# Substitutions in a nanobody against a bacterial DUF5615 protein

The target is a bacterial protein containing DUF5615, a domain of unknown function, and the sequence used here may cover only one domain of the protein. The site combines a helix and the loop after it with a second short helical stretch leading into a strand.

Target sequence: MRPRFLLDEHLDRTIQAQLREIHVRLIGDKGVPPRGTPDPDILTWIEHNTYILVTNNRTTMPRHLIEHLQTGGHVPGILCFPQRTSIGIYIKELRGIWESFEPDQYRDVIQYLPQRRK

Starting nanobody (VHH): QVQLVETGGGLVQAGGSLRLSCATSGFKISNFRVGWYRQAPGKERELVASITSDGSTNYADSVKGRFTISRDNAKNTISLEMNSLKPDDTAVYYCNIILGPGLDNLNWGQGTQVTVSS

The predicted pose of the binder on its target:
Amino acid sequence: MRPRFLLDEHLDRTIQAQLREIHVRLIGDKGVPPRGTPDPDILTWIEHNTYILVTNNRTTMPRHLIEHLQTGGHVPGILCFPQRTSIGIYIKELRGIWESFEPDQYRDVIQYLPQRRK
Amino acid sequence: QVQLVETGGGLVQAGGSLRLSCATSGFKISNFRVGWYRQAPGKERELVASITSDGSTNYADSVKGRFTISRDNAKNTISLEMNSLKPDDTAVYYCNIILGPGLDNLNWGQGTQVTVSS
């Protein structure tokens, strides 16, 4: 099954706009968590709705993931980009993940992207 | 207090077998992806086998077909069955949870030494 992405509220909506054939939502949109929703509640929401979270510069996200898993929860996945990552890099990485998605690769982990430096 | 204790290493001739065990305490591993790593002298620690919370496994190419990872969530343990051992498998072996590269894993245990003589 193809993945669905939820963009953290700090990410540029242009990312969503450039990925038209991919299901991408932004925090604050209708039907997803509103802006300012605490990270633990976002993890519960993506678990129940089967979204992969896309975020930047979230130094506390690993702790929140550990707490979520310890209490019996799971997540479809979390993708973490560096702060100053260009929109083009987001688009390239998300399209690549969408094209060759294997759920077991992402379940219950944080992936730091881009995956390698050149 | 969280602890990881690796056991079952030893000296074995090439072609031999060993079974490693990892006991975890103070931390419930049931919802986490977990794995076995190894570190040979002068080399970086590398992941050799992993298993998801629901039992899906992955192996490094160098050990595929020879090593089998398993977990017992009720006993809070992880095992690695190693067959057809080669001198290149000589290393200290460690277990841990897998959250992603460079993330807050649990504090590493002391590991268990595996030495394969030719």

Both chains are numbered sequentially, without an antibody numbering scheme. The binder's CDR1 lies along target residues Ile66 to His74, CDR2 faces target Asp104 and Arg107, and CDR3 spans the helix and the strand around target Ile110. All structures and binding changes here come from computation, not from observation. Each mutant is made from, and compared with, the best design so far, called the baseline.

## 1. Binder positions 31 and 99

This mutant has leucine in place of Asn31 and glycine in place of Leu99. Asn31, in CDR1, hydrogen-bonds to target His74 and the backbone of Leu69, Gly72 and Gly73. Leu99, in CDR3, rests on target Leu65 and Ile66 and pairs its backbone with Ile110.

The pair is predicted to be strongly deleterious, and no reliable pose emerges. Losing either the polar amide or the hydrophobic side chain could be responsible.

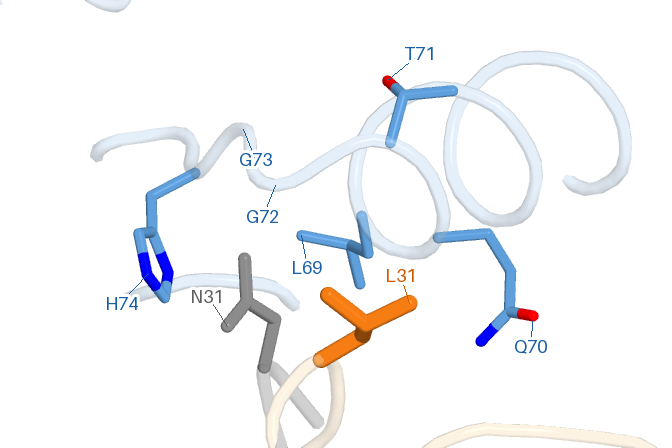
Leucine (orange) in place of Asn31 (gray), laid onto the baseline pose, with target residues Leu69 to His74 in blue. Throughout, dashed lines are the polar contacts of just the one model drawn; the text counts only contacts that most of the models share.

## 2. Binder positions 27 and 31

Next come tyrosine in place of Phe27, which lies against target Gln70, and aspartate in place of Asn31, the partner of the target's Gly72 to His74 loop.

Computed binding goes down sharply, and the binder's placement becomes uncertain. Aspartate keeps asparagine's shape but trades a hydrogen-bond donor for a negative charge, probably a poor match for backbone carbonyls. The tyrosine's share is not isolated here.

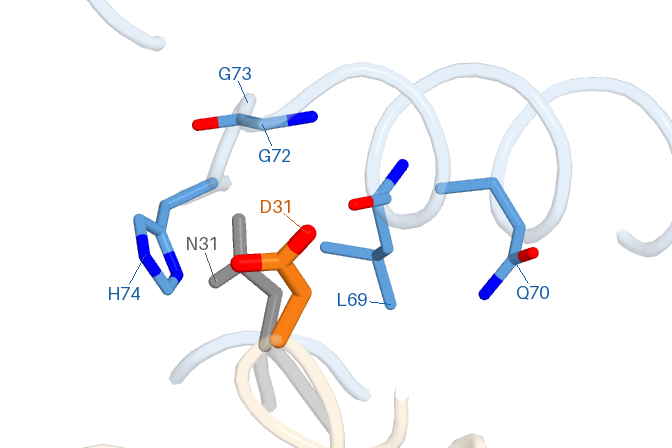
Aspartate in place of Asn31, overlaid on the baseline pose near target Leu69, Gly72, Gly73 and His74.

## 3. Binder position 101

The substitution is threonine in place of Pro101, a CDR3 residue that only grazes target Ile110 and Tyr112.

It is predicted to weaken binding, and the model settles on no dependable pose. Proline's scant contacts do not explain this; threonine may give up some loop rigidity while adding little in return.

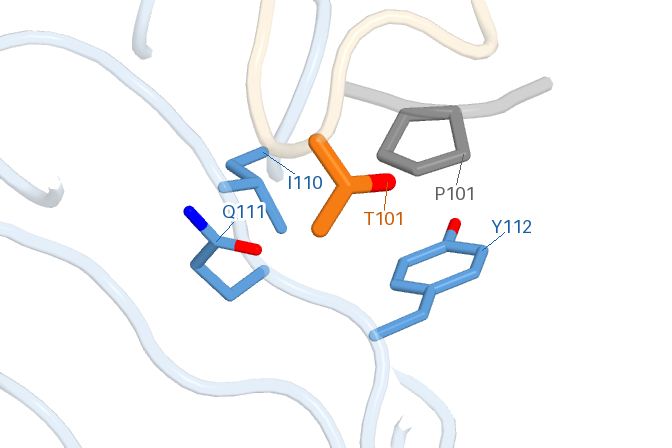
Threonine in place of Pro101, overlaid on the baseline pose beside target Ile110, Gln111 and Tyr112.

## 4. Binder position 101

At the same spot beside target Ile110 and Tyr112, this mutant has tyrosine in place of Pro101.

The change is computed to be highly favorable, and it becomes the baseline. Tyr101 hydrogen-bonds to target Gln111, and binder Asp104 gains a hydrogen bond to target Tyr112, although binder Leu103 leaves Ile110. Replacing proline frees a backbone NH, but threonine does that too, so the large aromatic side chain probably matters.

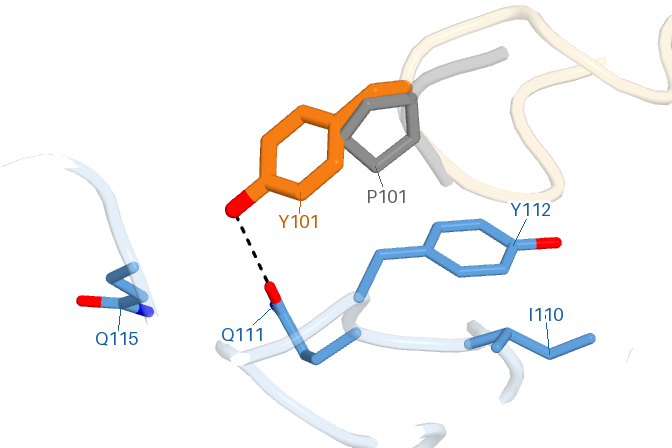
Tyrosine in place of Pro101, with target Ile110, Gln111, Tyr112 and Gln115.

## 5. Binder position 27

Tyrosine in place of Phe27 now appears alone. In this baseline the phenylalanine touches both Ile66 and Gln70 on the target helix.

The substitution is predicted to be neutral, and the baseline keeps phenylalanine. Tyr27 holds Gln70 but not Ile66, and hydrogen bonds disappear between the binder's Lys28 backbone and target Gln70, and between binder Asp104 and target Tyr112. The hydroxyl seems tolerated, which points to Asp31 as the likelier problem in mutant 2.

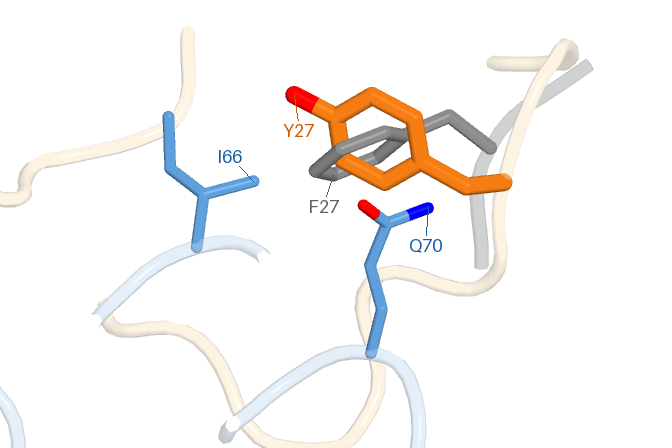
Tyrosine in place of Phe27, next to target Ile66 and Gln70.

## 6. Binder position 99

This mutant carries serine in place of Leu99, whose side chain now nestles among target Pro62, Leu65 and Ile66 while its backbone bonds to Ile110.

Computed binding falls steeply, with no trustworthy pose. Serine could still make the backbone bond, so the likely cause is that a small polar group cannot cover this hydrophobic patch.

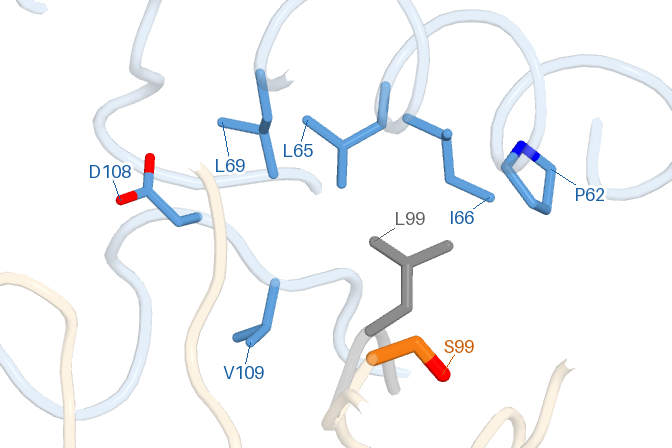
Serine in place of Leu99, overlaid on the baseline pose among target Pro62, Leu65, Ile66 and Leu69.

## 7. Binder positions 27 and 99

Here we have serine in place of Phe27 and aspartate in place of Leu99. Both original residues touch target Ile66, with Phe27 also reaching Gln70 and Leu99 reaching Pro62 and Leu65.

The combination is computed to be very unfavorable and yields no well-defined complex. Removing a ring and putting a charge against nonpolar residues are both plausible costs, and this mutant cannot separate them.

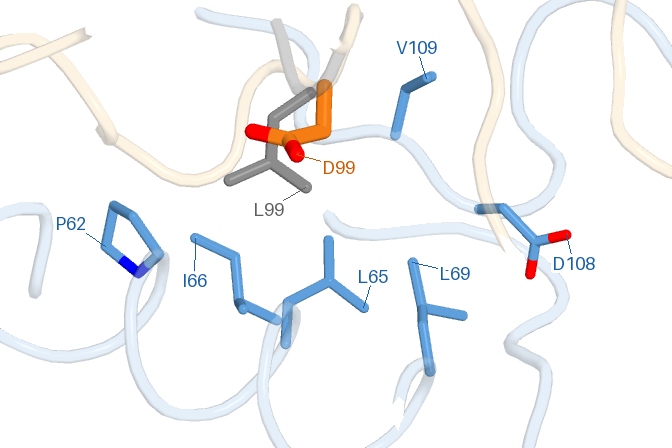
Aspartate in place of Leu99, overlaid on the baseline pose near target Pro62, Leu65, Ile66 and Leu69.

## 8. Binder positions 32 and 104

The substitutions are aspartate in place of Phe32 and tryptophan in place of the binder's Asp104. Phe32, in CDR1, covers target Ile66, Leu69 and Gln70. Asp104, in CDR3, touches target Pro62 and hydrogen-bonds to Tyr112.

Together they are predicted to weaken binding greatly, leaving the pose unresolved. A carboxylate would suit the largely nonpolar helix face poorly, and tryptophan may crowd its surroundings, but neither is tested alone.

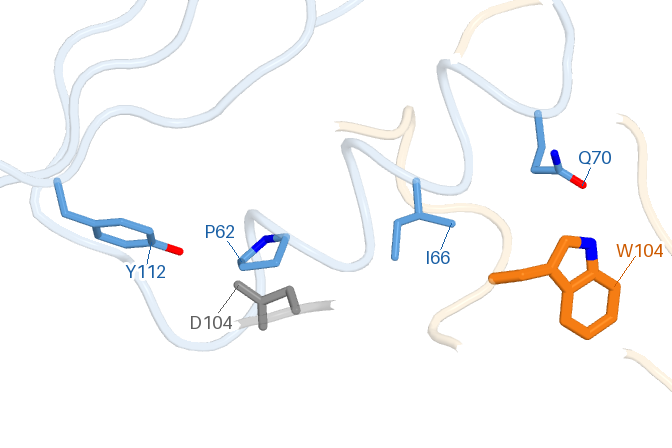
Tryptophan in place of binder Asp104, overlaid on the baseline pose with target Pro62, Ile66, Gln70 and Tyr112.

## 9. Binder positions 27 and 31

This mutant puts isoleucine in place of Phe27, over target Ile66 and Gln70, and glutamine in place of Asn31, which fits against Leu69, Gly72 and His74 and hydrogen-bonds to the loop.

Computed binding goes down. Gln31 preserves the hydrogen bonds to target Gly72, Gly73 and His74 but no longer packs against the histidine, while Ile27 reaches only Gln70. A looser fit at either position could account for the decline.

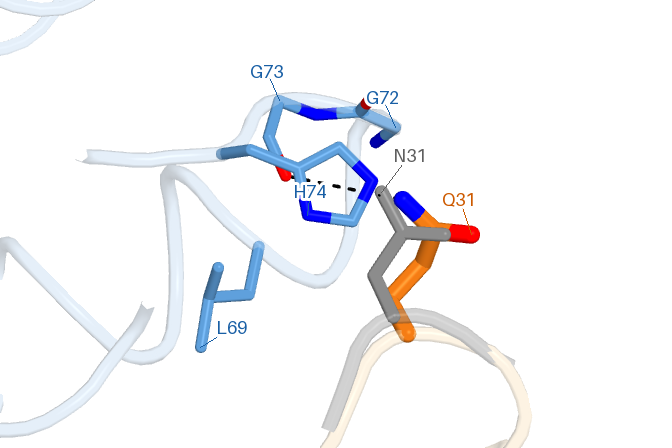
Glutamine in place of Asn31, with target Leu69, Gly72, Gly73 and His74.

## 10. Binder position 27

The lone substitution is threonine in place of Phe27, the ring that leans on target Ile66 and Gln70.

It is predicted to be severely deleterious, and the binder cannot be placed with confidence. Since tyrosine is tolerated and the isoleucine-containing mutant keeps a pose, threonine is probably too small and polar to cover the helix.

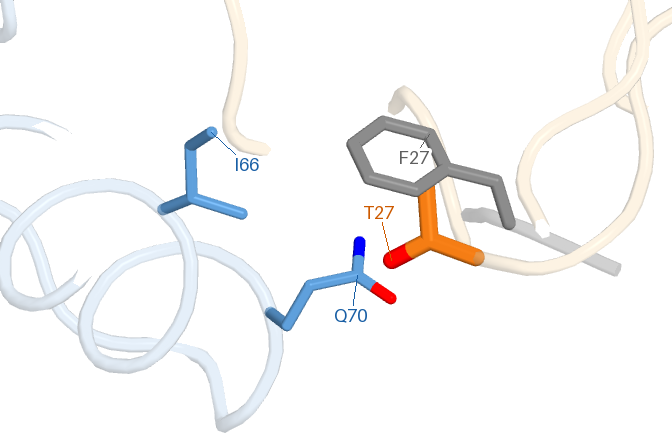
Threonine in place of Phe27, overlaid on the baseline pose beside target Ile66 and Gln70.

## 11. Binder position 100

Next is phenylalanine in place of Gly100, a CDR3 residue in only glancing contact with target Ile110 and Tyr112.

The substitution is computed to be unfavorable. The ring does pack against target Pro62, Ile110 and Tyr112, but binder Phe27 loses Ile66 and binder Asp104 loses its hydrogen bond to Tyr112. The added bulk may shift the binder enough to outweigh the local gain.

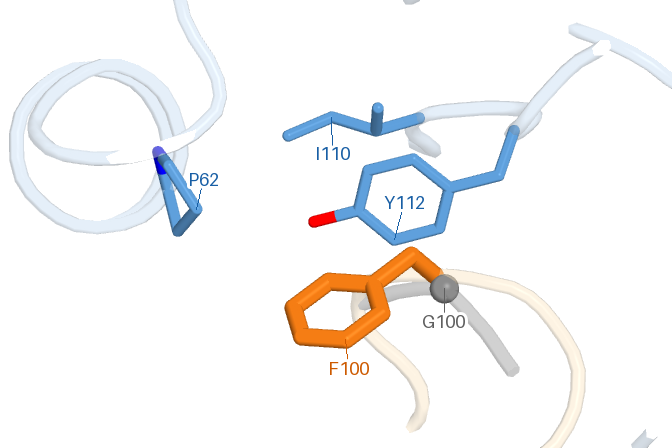
Phenylalanine in place of Gly100, with target Pro62, Ile110 and Tyr112.

## 12. Binder position 31

This mutant has tyrosine in place of Asn31, whose amide engages target His74 and the backbone of Gly72 and Gly73.

A large loss of binding is predicted, and no convincing pose remains. The ring is probably too big for this niche and cannot reproduce the amide's hydrogen bonding. Of the mutants altered here, only the one with glutamine, another amide, retains a pose.

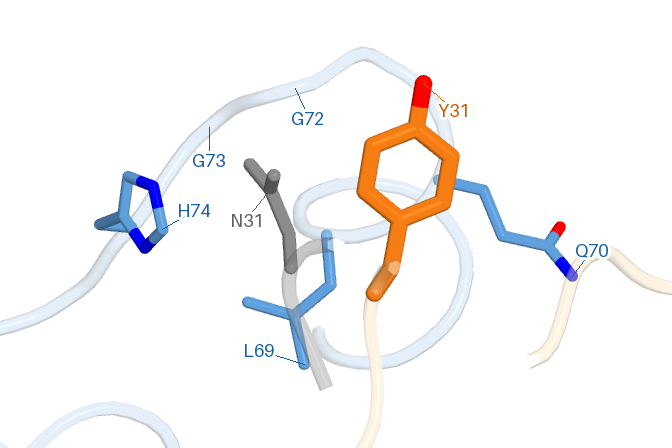
Tyrosine in place of Asn31, overlaid on the baseline pose near target Leu69, Gly72, Gly73 and His74.

## 13. Binder positions 27 and 103

The substitutions are tryptophan in place of Phe27, which contacts target Ile66 and Gln70, and glycine in place of Leu103, which rests on target Tyr112.

The pair is predicted to be beneficial, and both carry forward. Trp27 keeps the helix contacts, while Gly103 just brushes Tyr112. The binder's Tyr101 now pairs its backbone with target Ile110 and Tyr112, and binder Ser56 gains a hydrogen bond to target Asp104. The bonds from binder Lys28 to Gln70 and binder Asp104 to Tyr112 are lost. Glycine may let CDR3 settle along the strand, or the larger ring may seat CDR1 better; neither can be credited alone.

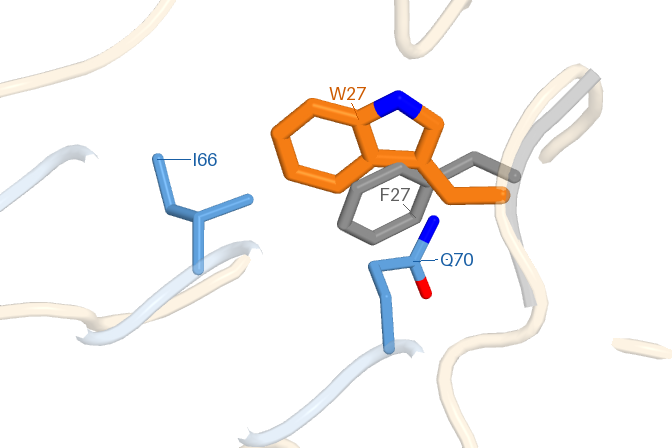
Tryptophan in place of Phe27, beside target Ile66 and Gln70.

## 14. Binder position 101

This mutant has glutamine in place of Tyr101, which now lies against target Val109 and Gln111 and is backbone-paired with Ile110 and Tyr112.

Computed binding drops markedly. Gln101 makes only marginal contact with Ile110 and Tyr112, and the return of binder Asp104's hydrogen bond to Tyr112 does not compensate. Glutamine has the same backbone groups, so the ring's packing probably holds them against the strand.

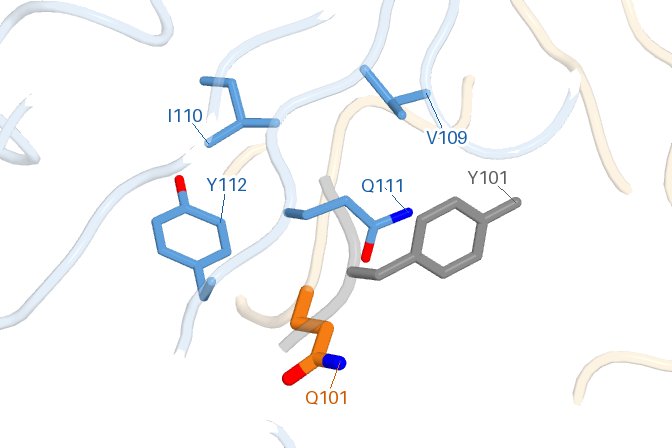
Glutamine in place of Tyr101, with target Val109, Ile110, Gln111 and Tyr112.

## 15. Binder position 53

In CDR2 we have proline in place of Ser53, a residue that only skims target His74 and Asp108.

The change is computed to be strongly unfavorable. Pro53 makes no consistent target contact. Binder Ser56 loses target Asp104 and binder Trp27 loses Ile66, although Asn31 regains a bond to the target's Leu69 backbone. Serine's own contacts hardly explain so large an effect; proline may distort CDR2 and shift the interface.

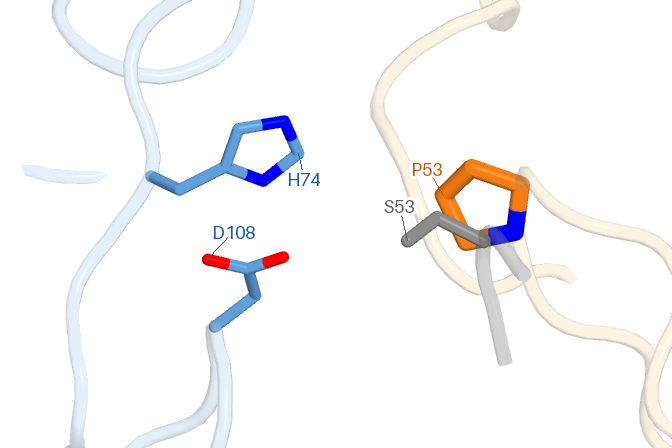
Proline in place of Ser53, shown with target His74 and Asp108.

## 16. Binder position 100

This mutant carries serine in place of Gly100, which still makes little contact with target Ile110 and Tyr112.

The substitution is predicted to strengthen binding and joins the baseline. Ser100 packs against both residues, with no other contacts changing. A small side chain probably fills the gap and steadies the loop without the displacement suggested for phenylalanine.

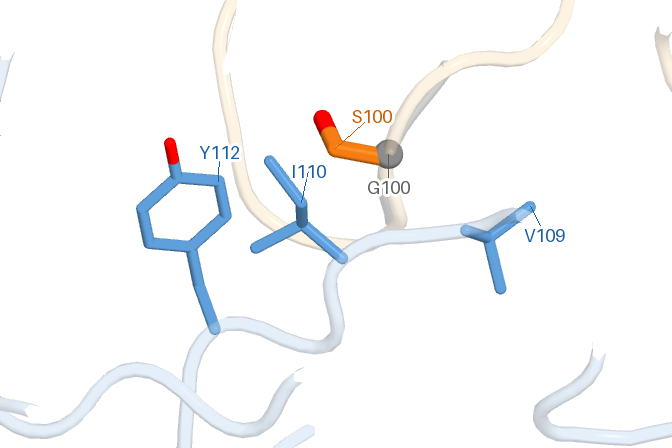
Serine in place of Gly100, with target Val109, Ile110 and Tyr112.

## 17. Binder positions 99 and 100

The substitutions are isoleucine in place of Leu99, which sits among target Pro62, Leu65 and Ile66, and phenylalanine in place of Ser100, which touches Ile110 and Tyr112.

The pair is predicted to be deleterious, so the baseline stands. Ile99 keeps Ile66 and the backbone bond to Ile110 but loses Pro62 and Leu65, while Phe100 adds Pro62 to serine's contacts. Binder Tyr101 gains a backbone bond to target Gln111. In CDR1, Trp27 leaves target Gln70, and Asn31 trades its bonds to the Gly72 and Gly73 backbone for one to Leu69. This recalls the CDR1 disturbance in mutant 11, though isoleucine's different branching may also contribute.

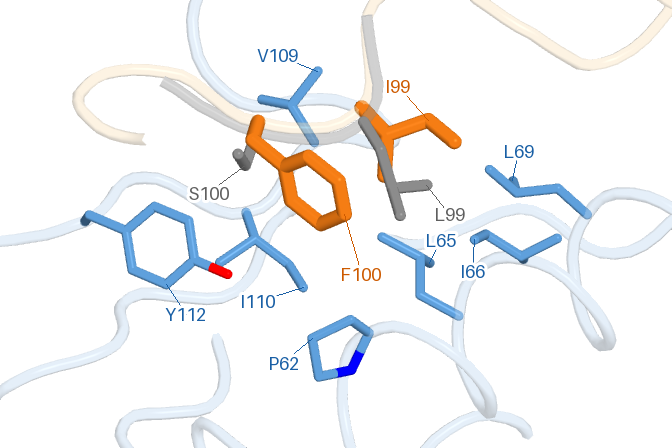
Isoleucine in place of Leu99 and phenylalanine in place of Ser100, with target Pro62, Leu65, Ile66, Ile110 and Tyr112.

## The final design and what the target wants

The best design is mutant 16, which differs from the start by Trp27, Ser100, Tyr101 and Gly103. It is predicted to bind much more strongly than the start, and its interface is modelled with confidence.

Final sequence: QVQLVETGGGLVQAGGSLRLSCATSGWKISNFRVGWYRQAPGKERELVASITSDGSTNYADSVKGRFTISRDNAKNTISLEMNSLKPDDTAVYYCNIILSYGGDNLNWGQGTQVTVSS

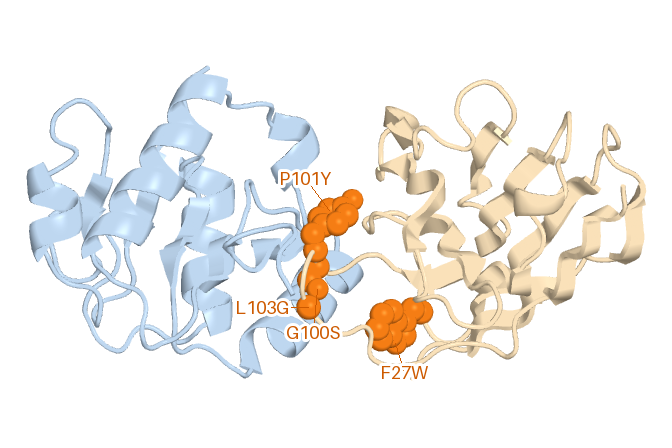
The whole final complex, with the target in pale blue, the binder in pale orange and side chains that differ from the start as orange spheres.

Against the target's helix, the predictions favor hydrophobic cover: an aromatic ring at binder position 27, leucine at 99 and phenylalanine at 32, though the last is varied only in a pair. The target's Gly72 to His74 loop appears to want a compact, neutral amide, supplied by binder Asn31.

Along the target's strand, they favor tyrosine at binder position 101 and a small serine at 100, with the backbones of 99 and 101 pairing with the target. Glycine at 103 is favored in combination with Trp27. Binder Arg33, Asp54 and Ser56 make polar contacts around target Asp104 and Arg107, including a salt bridge from Asp54 to Arg107, but are never varied.

The predictions argue against small polar or charged side chains on the helix face, a ring or charge at binder position 31, a bulky ring at 100, threonine or glutamine at 101, and proline at 53.